Engineer: The target is a haloacid dehalogenase from Anaerostipes: MKKLLIFDMDGLMFESGKMAFRGYLESARKYDYQMTHDVYYYLTGRTCEEIYDEMKNLYGSENDTRTWREEMLRSKQEILEKEQKIGKKPGLLELLQYCRENEIQTAMASSNDLMMIRQYLQMEQMEGMIPFIVSGEEVRRGKPDPEIFQKACRKAGAEPEEVLVLEDSMVGILAANRAGYQSVWIEDDITELPEYDGKIKLKKSLDRKNMKWGRPDFVCKSLKEVVNLLKEL

The starting nanobody is: EVQLVESGGGLVQAGGSLGLSCSASGLIFSDSIMGWYRQAPGKQREFVARIFPDGWKNYADTVKGRFTISRDNAKNTVYLQMNSLKPEDTAVYYCSSIDRDNNDYWGQGTLVTVSS

Here is the predicted structure of the unmutated complex.
Amino acid sequence: MKKLLIFDMDGLMFESGKMAFRGYLESARKYDYQMTHDVYYYLTGRTCEEIYDEMKNLYGSENDTRTWREEMLRSKQEILEKEQKIGKKPGLLELLQYCRENEIQTAMASSNDLMMIRQYLQMEQMEGMIPFIVSGEEVRRGKPDPEIFQKACRKAGAEPEEVLVLEDSMVGILAANRAGYQSVWIEDDITELPEYDGKIKLKKSLDRKNMKWGRPDFVCKSLKEVVNLLKEL
Amino acid sequence: EVQLVESGGGLVQAGGSLGLSCSASGLIFSDSIMGWYRQAPGKQREFVARIFPDGWKNYADTVKGRFTISRDNAKNTVYLQMNSLKPEDTAVYYCSSIDRDNNDYWGQGTLVTVSS
Repeated sequence: MKKLLIFDMDGLMFESGKMAFRGYLESARKYDYQMTHDVYYYLTGRTCEEIYDEMKNLYGSENDTRTWREEMLRSKQEILEKEQKIGKKPGLLELLQYCRENEIQTAMASSNDLMMIRQYLQMEQMEGMIPFIVSGEEVRRGKPDPEIFQKACRKAGAEPEEVLVLEDSMVGILAANRAGYQSVWIEDDITELPEYDGKIKLKKSLDRKNMKWGRPDFVCKSLKEVVNLLKEL
Repeated sequence: EVQLVESGGGLVQAGGSLGLSCSASGLIFSDSIMGWYRQAPGKQREFVARIFPDGWKNYADTVKGRFTISRDNAKNTVYLQMNSLKPEDTAVYYCSSIDRDNNDYWGQGTLVTVSS
């Protein structure tokens, strides 16, 4: 039935969402910004340019949120260099094994550049485990544009009805919807990490439940549950 | 404590063959993904070959058809048979593993030198 799984990378294959949130926390403490889980979920998966704009909207144009975002990125890079490890999401290797055993092809579609994608795969000893990779460099428009998923489908030679997209982000599910591919939303739960109540507050109440999400065809708690879903499809 | 100990490195002429082995201890070998990486002087460590608990294997393009990875679960040992060696295969070869809990382990490496 399904013959191709397309994986997002950040927050779906790897604990890189937690790493990003840690970067936000460290930099928020430095510049005294309120940083909540909902801010992270609102921002993740967007283009770099859109994140700069949205942070300005969230905290007010009178605050230098660009400096905060750049310190966040520096902090994240420092964490990566110090730890030399990201962490695989639970069930990732098991799902890849299931796909191999059942002749289901796998592809990655990531907004990151190819160098970063390869670095993450190297750190997690996953080189060559996913035969098809589409990086942000290979598309004219990033998520929520469907191009990245459509390109992955073409590389694998699959039909649209045979595709299942695995995503954690709002814009990623929107991209899958626009591609016409069935999708599984898997929450990247970073809520074990603490929030920071800085003096520079959000301008608006932000509630993940009220955000405009795409419409996933399935919801799973982990990649382990995707194995069970595939057995039913 | 997990230990990965490589052996079998040495000097070999181009076109020749060499077999490497890696003994593993302190892990559940039959559940572990085992692999080989290599690092030439002045270059980044690169993937060579990997073998999964279910027997599936994958290889870097540069070695496919020349190198063969295998495992012996009874001996907790992974092997790399290297045939048709070229000078560009000269590197320190590292054994690697990913255990069932997704922890990474590395050996200390064994030097392979291929003379022209």

Analyst: Every structure and binding outcome here is a computed prediction, not a measurement.

Engineer: Numbering sequentially along each chain, is the binder variant p.Ile33Glu + p.Ile98Met + p.Asn102Asp predicted to strengthen or weaken binding?

Analyst: It is predicted to weaken it greatly, leaving no reliable docking position. In the starting binder, Ile33 in CDR1 rests against target Leu93. In CDR3, Ile98 lies against target Gln125, while Asn102 touches target Lys88 and makes a backbone hydrogen bond with target Lys85. A charge beside leucine could be costly, but the substitutions cannot be separated. The start remains the working design.

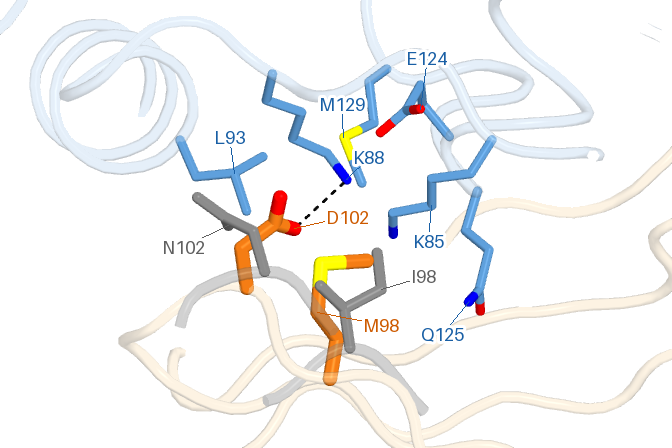
Binder p.Asn102Asp and p.Ile98Met near target Lys85, Lys88 and Gln125, with old side chains gray, new ones orange and target residues blue. Dashes in these pictures mark polar contacts in a single prediction; the text goes by what most predictions agree on, which may be fewer bonds.

Engineer: Weaker or stronger: the binder with p.Ile33Arg?

Analyst: Much weaker in the prediction, with no dependable pose. Isoleucine offers target Leu93 a compact, nonpolar surface, and long, charged arginine probably suits that spot poorly. Ile33 stays.

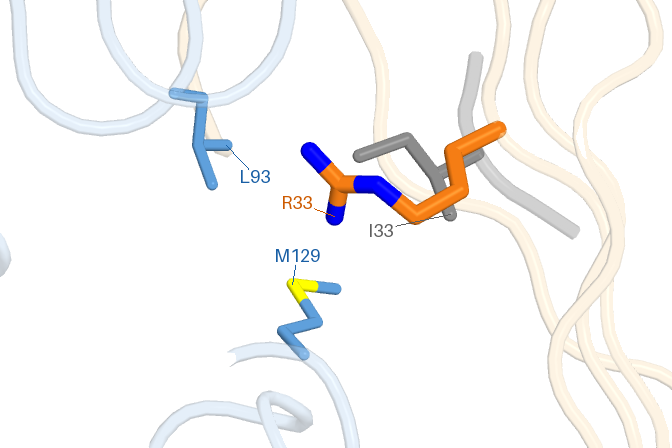
Binder p.Ile33Arg with target Leu93 and Met129.

Engineer: How does p.Asp54Gln compare with the working design?

Analyst: It probably underperforms by a wide margin, and its placement is uncertain. Binder Asp54, in CDR2, touches target Gln97 and forms a salt bridge with target Arg100. Neutral glutamine would ease repulsion from nearby target Glu101, but the salt bridge it gives up seems to matter more. Asp54 stays.

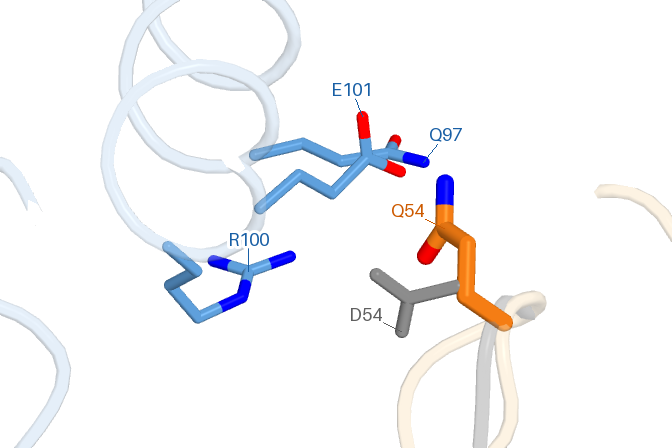
Binder p.Asp54Gln, overlaid on the earlier pose, with target Gln97, Arg100 and Glu101.

Engineer: Is p.Asp31Arg + p.Arg50Phe + p.Asn102Asp predicted to strengthen or weaken binding?

Analyst: It is predicted to strengthen it greatly, and becomes the working design. Binder Arg50, in CDR2, forms a salt bridge with target Glu127, hydrogen-bonds to the backbone of target Gln125 and Glu127, and touches target Met126 and Met129. Phe50 instead lies against target Gly128 and Met129, where glycine's lack of a side chain may let a flat ring approach closely. Binder Asp102 gains a salt bridge and a backbone hydrogen bond with target Lys88, although it sits near the like-charged target Glu124. CDR1 position 31 has no consistent contact either way.

Elsewhere, binder Phe52 reaches target Gln97 and binder Trp56 reaches target Met129, while framework Tyr37 and Arg45 release target Glu127 and Gln122. Closer aromatic packing is a plausible explanation, though no substitution earns the credit alone.

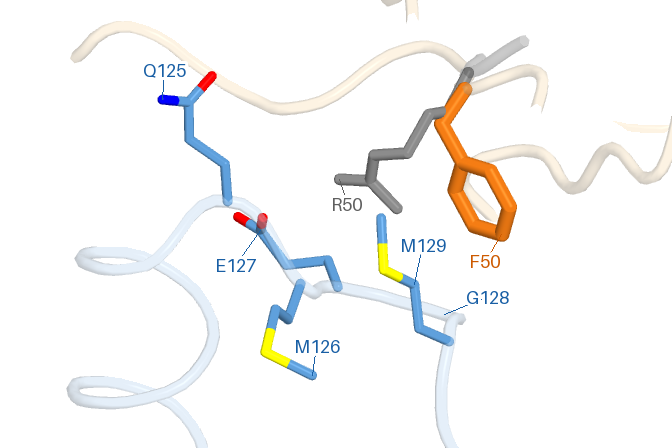
Binder p.Arg50Phe with the target stretch from Gln125 to Met129.

Engineer: Weaker or stronger: p.Phe52Tyr + p.Asp102Ser?

Analyst: Far weaker, as modelled, and no convincing complex emerges. Binder Phe52, in CDR2, sits against target Gln97 and Met129, where an added hydroxyl may lack room or a partner. Serine also cannot keep the salt bridge to target Lys88. Either could be responsible, and neither is kept.

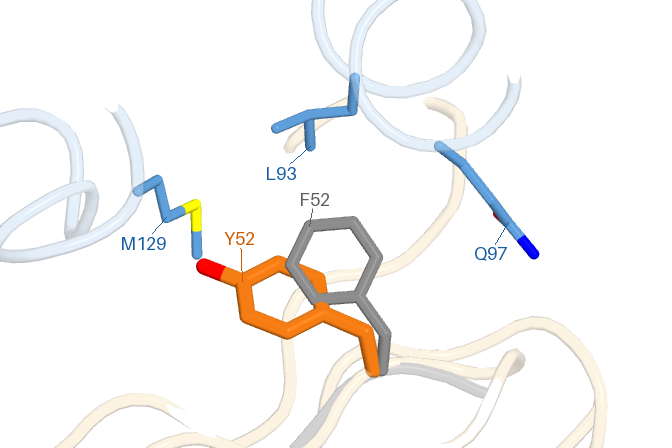
Binder p.Phe52Tyr, overlaid on the earlier pose, with target Leu93, Gln97 and Met129.

Engineer: How does p.Phe50Met + p.Phe52Leu fare against the working design?

Analyst: It probably falls far short, with no settled binding position. Both replacements are hydrophobic, but neither has the broad, rigid face that the binder's phenylalanines present around target Met129. This suggests that shape matters as well as hydrophobicity. Both rings stay.

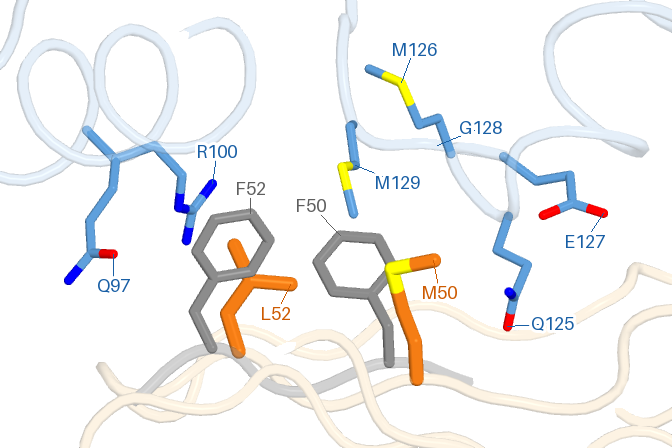
Binder p.Phe50Met and p.Phe52Leu with target Gln97, Arg100, Gly128 and Met129.

Engineer: Is p.Asn58Tyr predicted to strengthen or weaken binding?

Analyst: It is predicted to weaken it sharply, and the docking becomes unreliable. Binder Asn58, in CDR2, hydrogen-bonds to the backbone of target Gly128. A small amide suits that close approach, whereas tyrosine's polar group sits much farther out and probably cannot reproduce the bond. Asn58 stays.

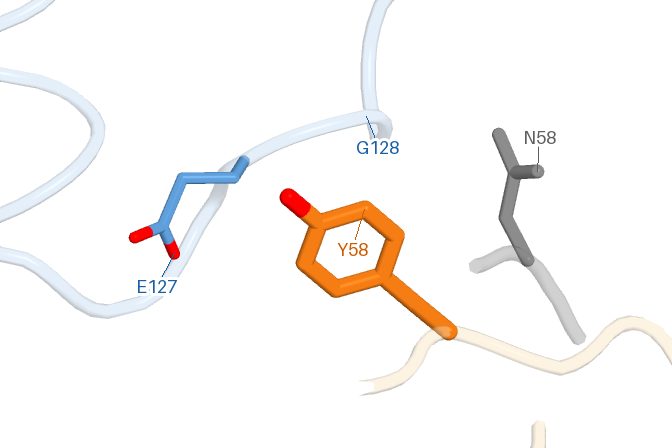
Binder p.Asn58Tyr with target Glu127 and Gly128.

Engineer: Weaker or stronger: p.Phe50Ala + p.Phe52Asn + p.Trp56Tyr?

Analyst: Much weaker by prediction, without a trustworthy pose. All three original CDR2 rings touch target Met129, and Trp56 also lies against target Arg100. Shrinking them together and adding polarity presumably strips away much of the nonpolar cover over the methionine. The working design stands.

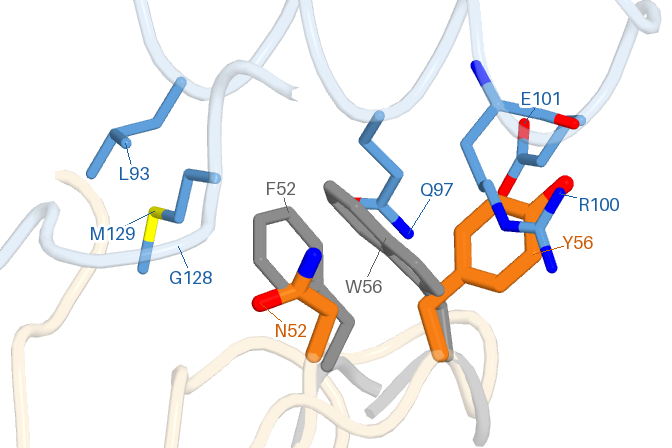
Binder p.Trp56Tyr and p.Phe52Asn, overlaid on the earlier pose, with target Gln97, Arg100 and Met129.

Engineer: Evaluate p.Phe50Arg + p.Asn58Phe against the working design.

Analyst: It probably underperforms badly, though it still docks. Binder Arg50 recovers its salt bridge to target Glu127 and its backbone hydrogen bonds, and binder Tyr37 bonds to that glutamate again. Phe58 touches target Glu127 and Gly128 but cannot make asparagine's hydrogen bond. Meanwhile binder Phe52 loses target Gln97, and binder Trp56 loses target Met129. The regained polar contacts apparently fail to offset these losses, so the variant is dropped.

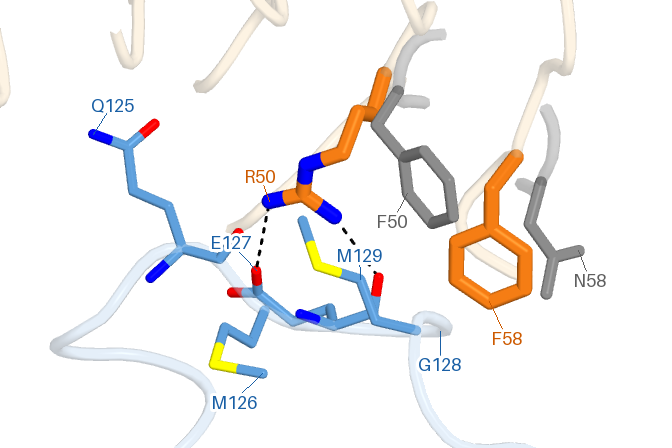
Binder p.Phe50Arg and p.Asn58Phe with target Gln125, Glu127, Gly128 and Met129.

Engineer: Is p.Ile33Leu predicted to strengthen or weaken binding?

Analyst: It is predicted to weaken it greatly, with no credible placement. In the working design, binder Ile33 touches target Met129. Leucine is equally large and nonpolar but branches farther from the backbone, so local shape may matter, although the contacts do not explain so large an effect. Ile33 stays.

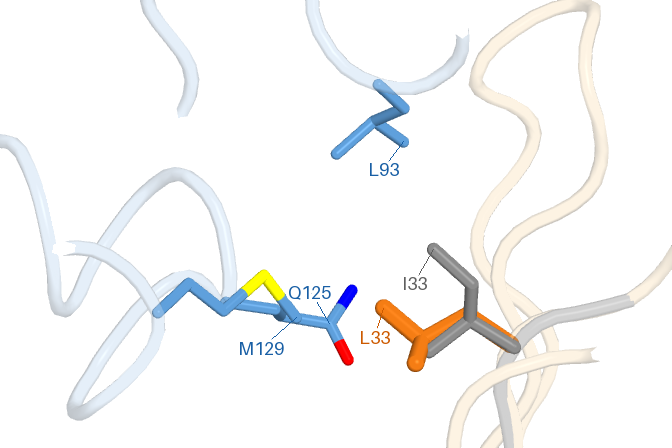
Binder p.Ile33Leu, overlaid on the earlier pose, with target Leu93, Gln125 and Met129.

Engineer: Weaker or stronger: p.Arg31Asp + p.Phe50Arg + p.Trp56Ser?

Analyst: Weaker, according to the prediction, so it is not kept. Binder position 31 has no lasting contact before or after. Arg50 rebuilds its network around target Glu127, and framework Tyr37 and Arg45 regain their starting contacts. However, Ser56 only grazes target Arg100, where tryptophan covers both that residue and Met129, and binder Phe52 again loses target Gln97. Aromatic packing seems worth more here than the arginine network.

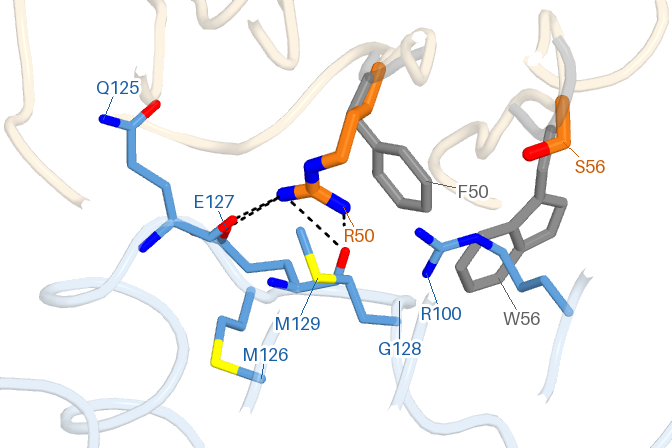
Binder p.Phe50Arg and p.Trp56Ser with target Arg100, Glu127 and Met129.

Engineer: How does p.Lys57Thr + p.Asn58Asp + p.Asp102Asn compare with the working design?

Analyst: It probably does far worse, and its binding position is unresolved. Binder Lys57, in CDR2, has no regular target contact to lose. Asp58 cannot donate a hydrogen bond as asparagine can, which may matter at the backbone of target Gly128, and Asn102 cannot form the salt bridge with target Lys88. Their separate effects are unknown, and none is carried forward.

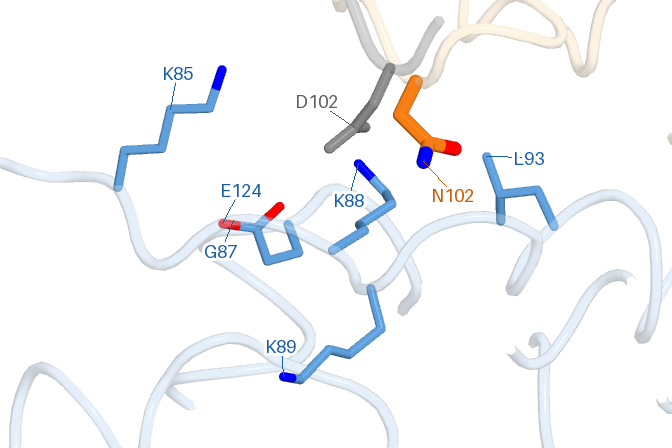
Binder p.Asp102Asn with target Lys85, Lys88, Lys89 and Glu124.

Engineer: Is p.Ile98Leu predicted to strengthen or weaken binding?

Analyst: It is predicted to strengthen it, and joins the working design. Binder Leu98 touches target Leu93 and Gln125 just as isoleucine does, while binder Phe52 gains contact with target Leu96. Moving the branch point may let the binder settle more snugly against the target helix. Because the substitution comes alone, the gain belongs to it.

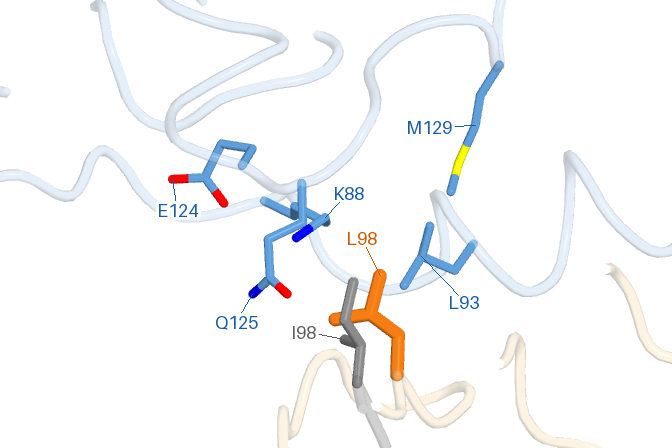
Binder p.Ile98Leu with target Leu93, Gln125 and Met129.

Engineer: Weaker or stronger: p.Ile33Phe + p.Ser96Ile + p.Asp104Lys?

Analyst: Weaker, as computed. Binder Phe33 meets target Leu93 instead of Met129. In CDR3, Ile96 presses against target Gln125, which serine only brushes, and Lys104 keeps aspartate's hydrogen bond to that glutamine while adding packing. Binder Tyr37 also regains target Glu127.

However, binder Asp54 loses its salt bridge to target Arg100 and lies against the like-charged target Glu101, while binder Arg31 loses a backbone hydrogen bond it has by now made with target Gln97. The extra bulk may shift the binder away from these partners. The working design is unchanged.

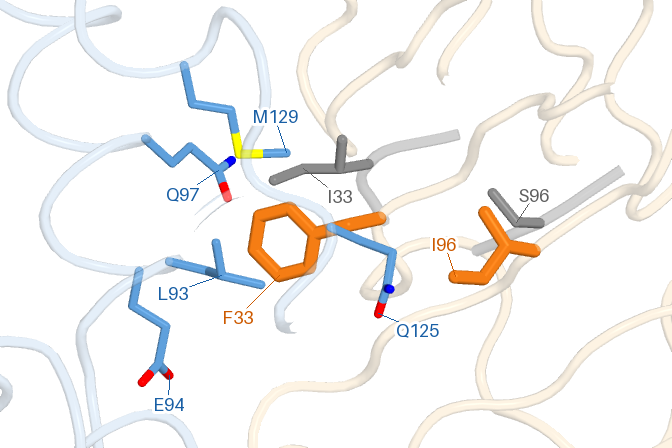
Binder p.Ile33Phe and p.Ser96Ile with target Leu93, Gln97, Gln125 and Met129.

Engineer: Evaluate p.Asp54Phe against the working design.

Analyst: It probably underperforms severely, with no well-defined complex. Phenylalanine removes the charge that pairs with target Arg100 and puts a bulky ring in polar surroundings. Together with the glutamine result, this suggests that the position needs its small acidic side chain, so Asp54 stays.

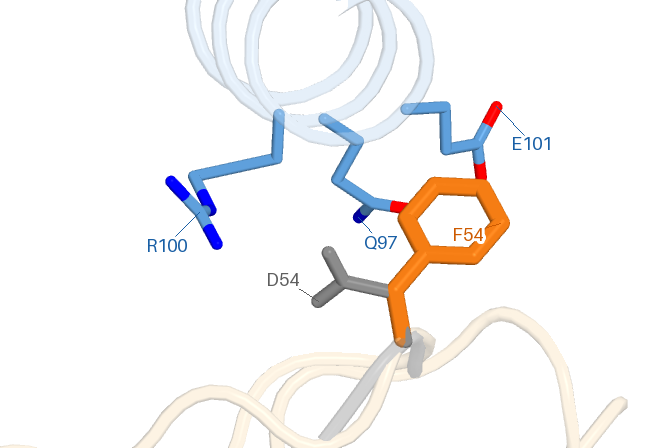
Binder p.Asp54Phe, overlaid on the earlier pose, with target Gln97, Arg100 and Glu101.

Engineer: Is p.Ile28Thr + p.Asp102Asn predicted to strengthen or weaken binding?

Analyst: It is predicted to strengthen it, and becomes the working design. Binder position 28, in CDR1, has no consistent target contact with either residue. Asn102 still touches target Lys88, but trades the salt bridge and hydrogen bond there for hydrogen bonds to the backbone of target Lys89 and Leu93. It also escapes repulsion from target Glu124, while binder Ile33 loses target Met129.

A neutral amide may fit this backbone well, though Thr28 could contribute indirectly. The same asparagine appears in the much poorer variant with Thr57 and Asp58, so its companions or the surrounding sequence seem to matter.

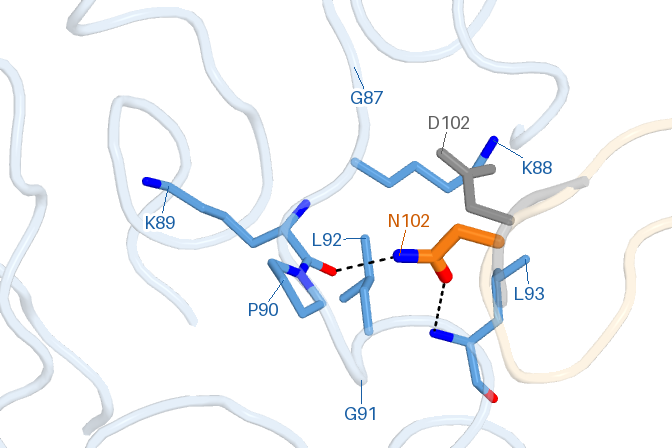
Binder p.Asp102Asn with target Lys88, Lys89 and Leu93.

Engineer: Which design is best overall?

Analyst: This latest one, which has a confidently modelled interface and is predicted to bind far better than the start. It carries p.Ile28Thr + p.Asp31Arg + p.Arg50Phe + p.Ile98Leu, with position 102 back at asparagine: EVQLVESGGGLVQAGGSLGLSCSASGLTFSRSIMGWYRQAPGKQREFVAFIFPDGWKNYADTVKGRFTISRDNAKNTVYLQMNSLKPEDTAVYYCSSLDRDNNDYWGQGTLVTVSS

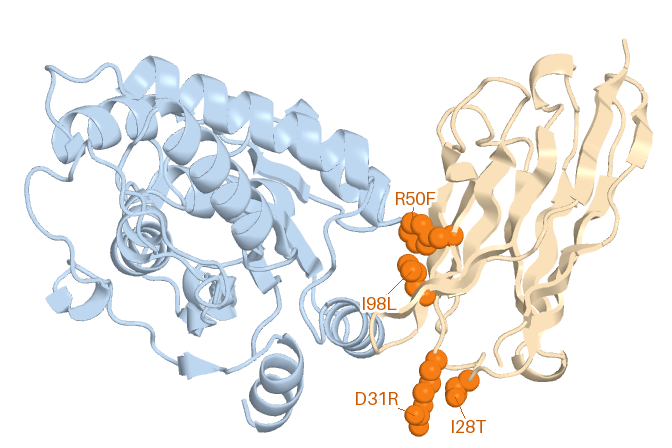
The whole final complex, with the target pale blue, the binder pale orange and side chains that differ from the start as orange spheres.

Engineer: What does this target want from a binder?

Analyst: The predictions favor an aromatic cluster of binder Phe50, Phe52 and Trp56 around target Met129, extending to Gly128 and the helix bearing Leu96, Gln97 and Arg100. Beside it, they favor acidic binder Asp54 for target Arg100, and the small amide of binder Asn58 for the target backbone at Gly128.

In the binder's CDR3, they favor Leu98 against target Leu93 and Gln125. Asn102 bonds to the target backbone and Asp104 to target Gln125, though neither is tested alone. The binder's own Arg100, never varied, pairs with target Glu101. Binder position 33 does best as isoleucine, which ends up against target Gln97, and even leucine is disfavored there.

The predictions argue against shrinking the aromatic cluster, neutralizing binder Asp54, putting a ring at binder position 58, or restoring binder Arg50 for its salt bridge. Extra polar contacts do not appear to help when the aromatic packing suffers.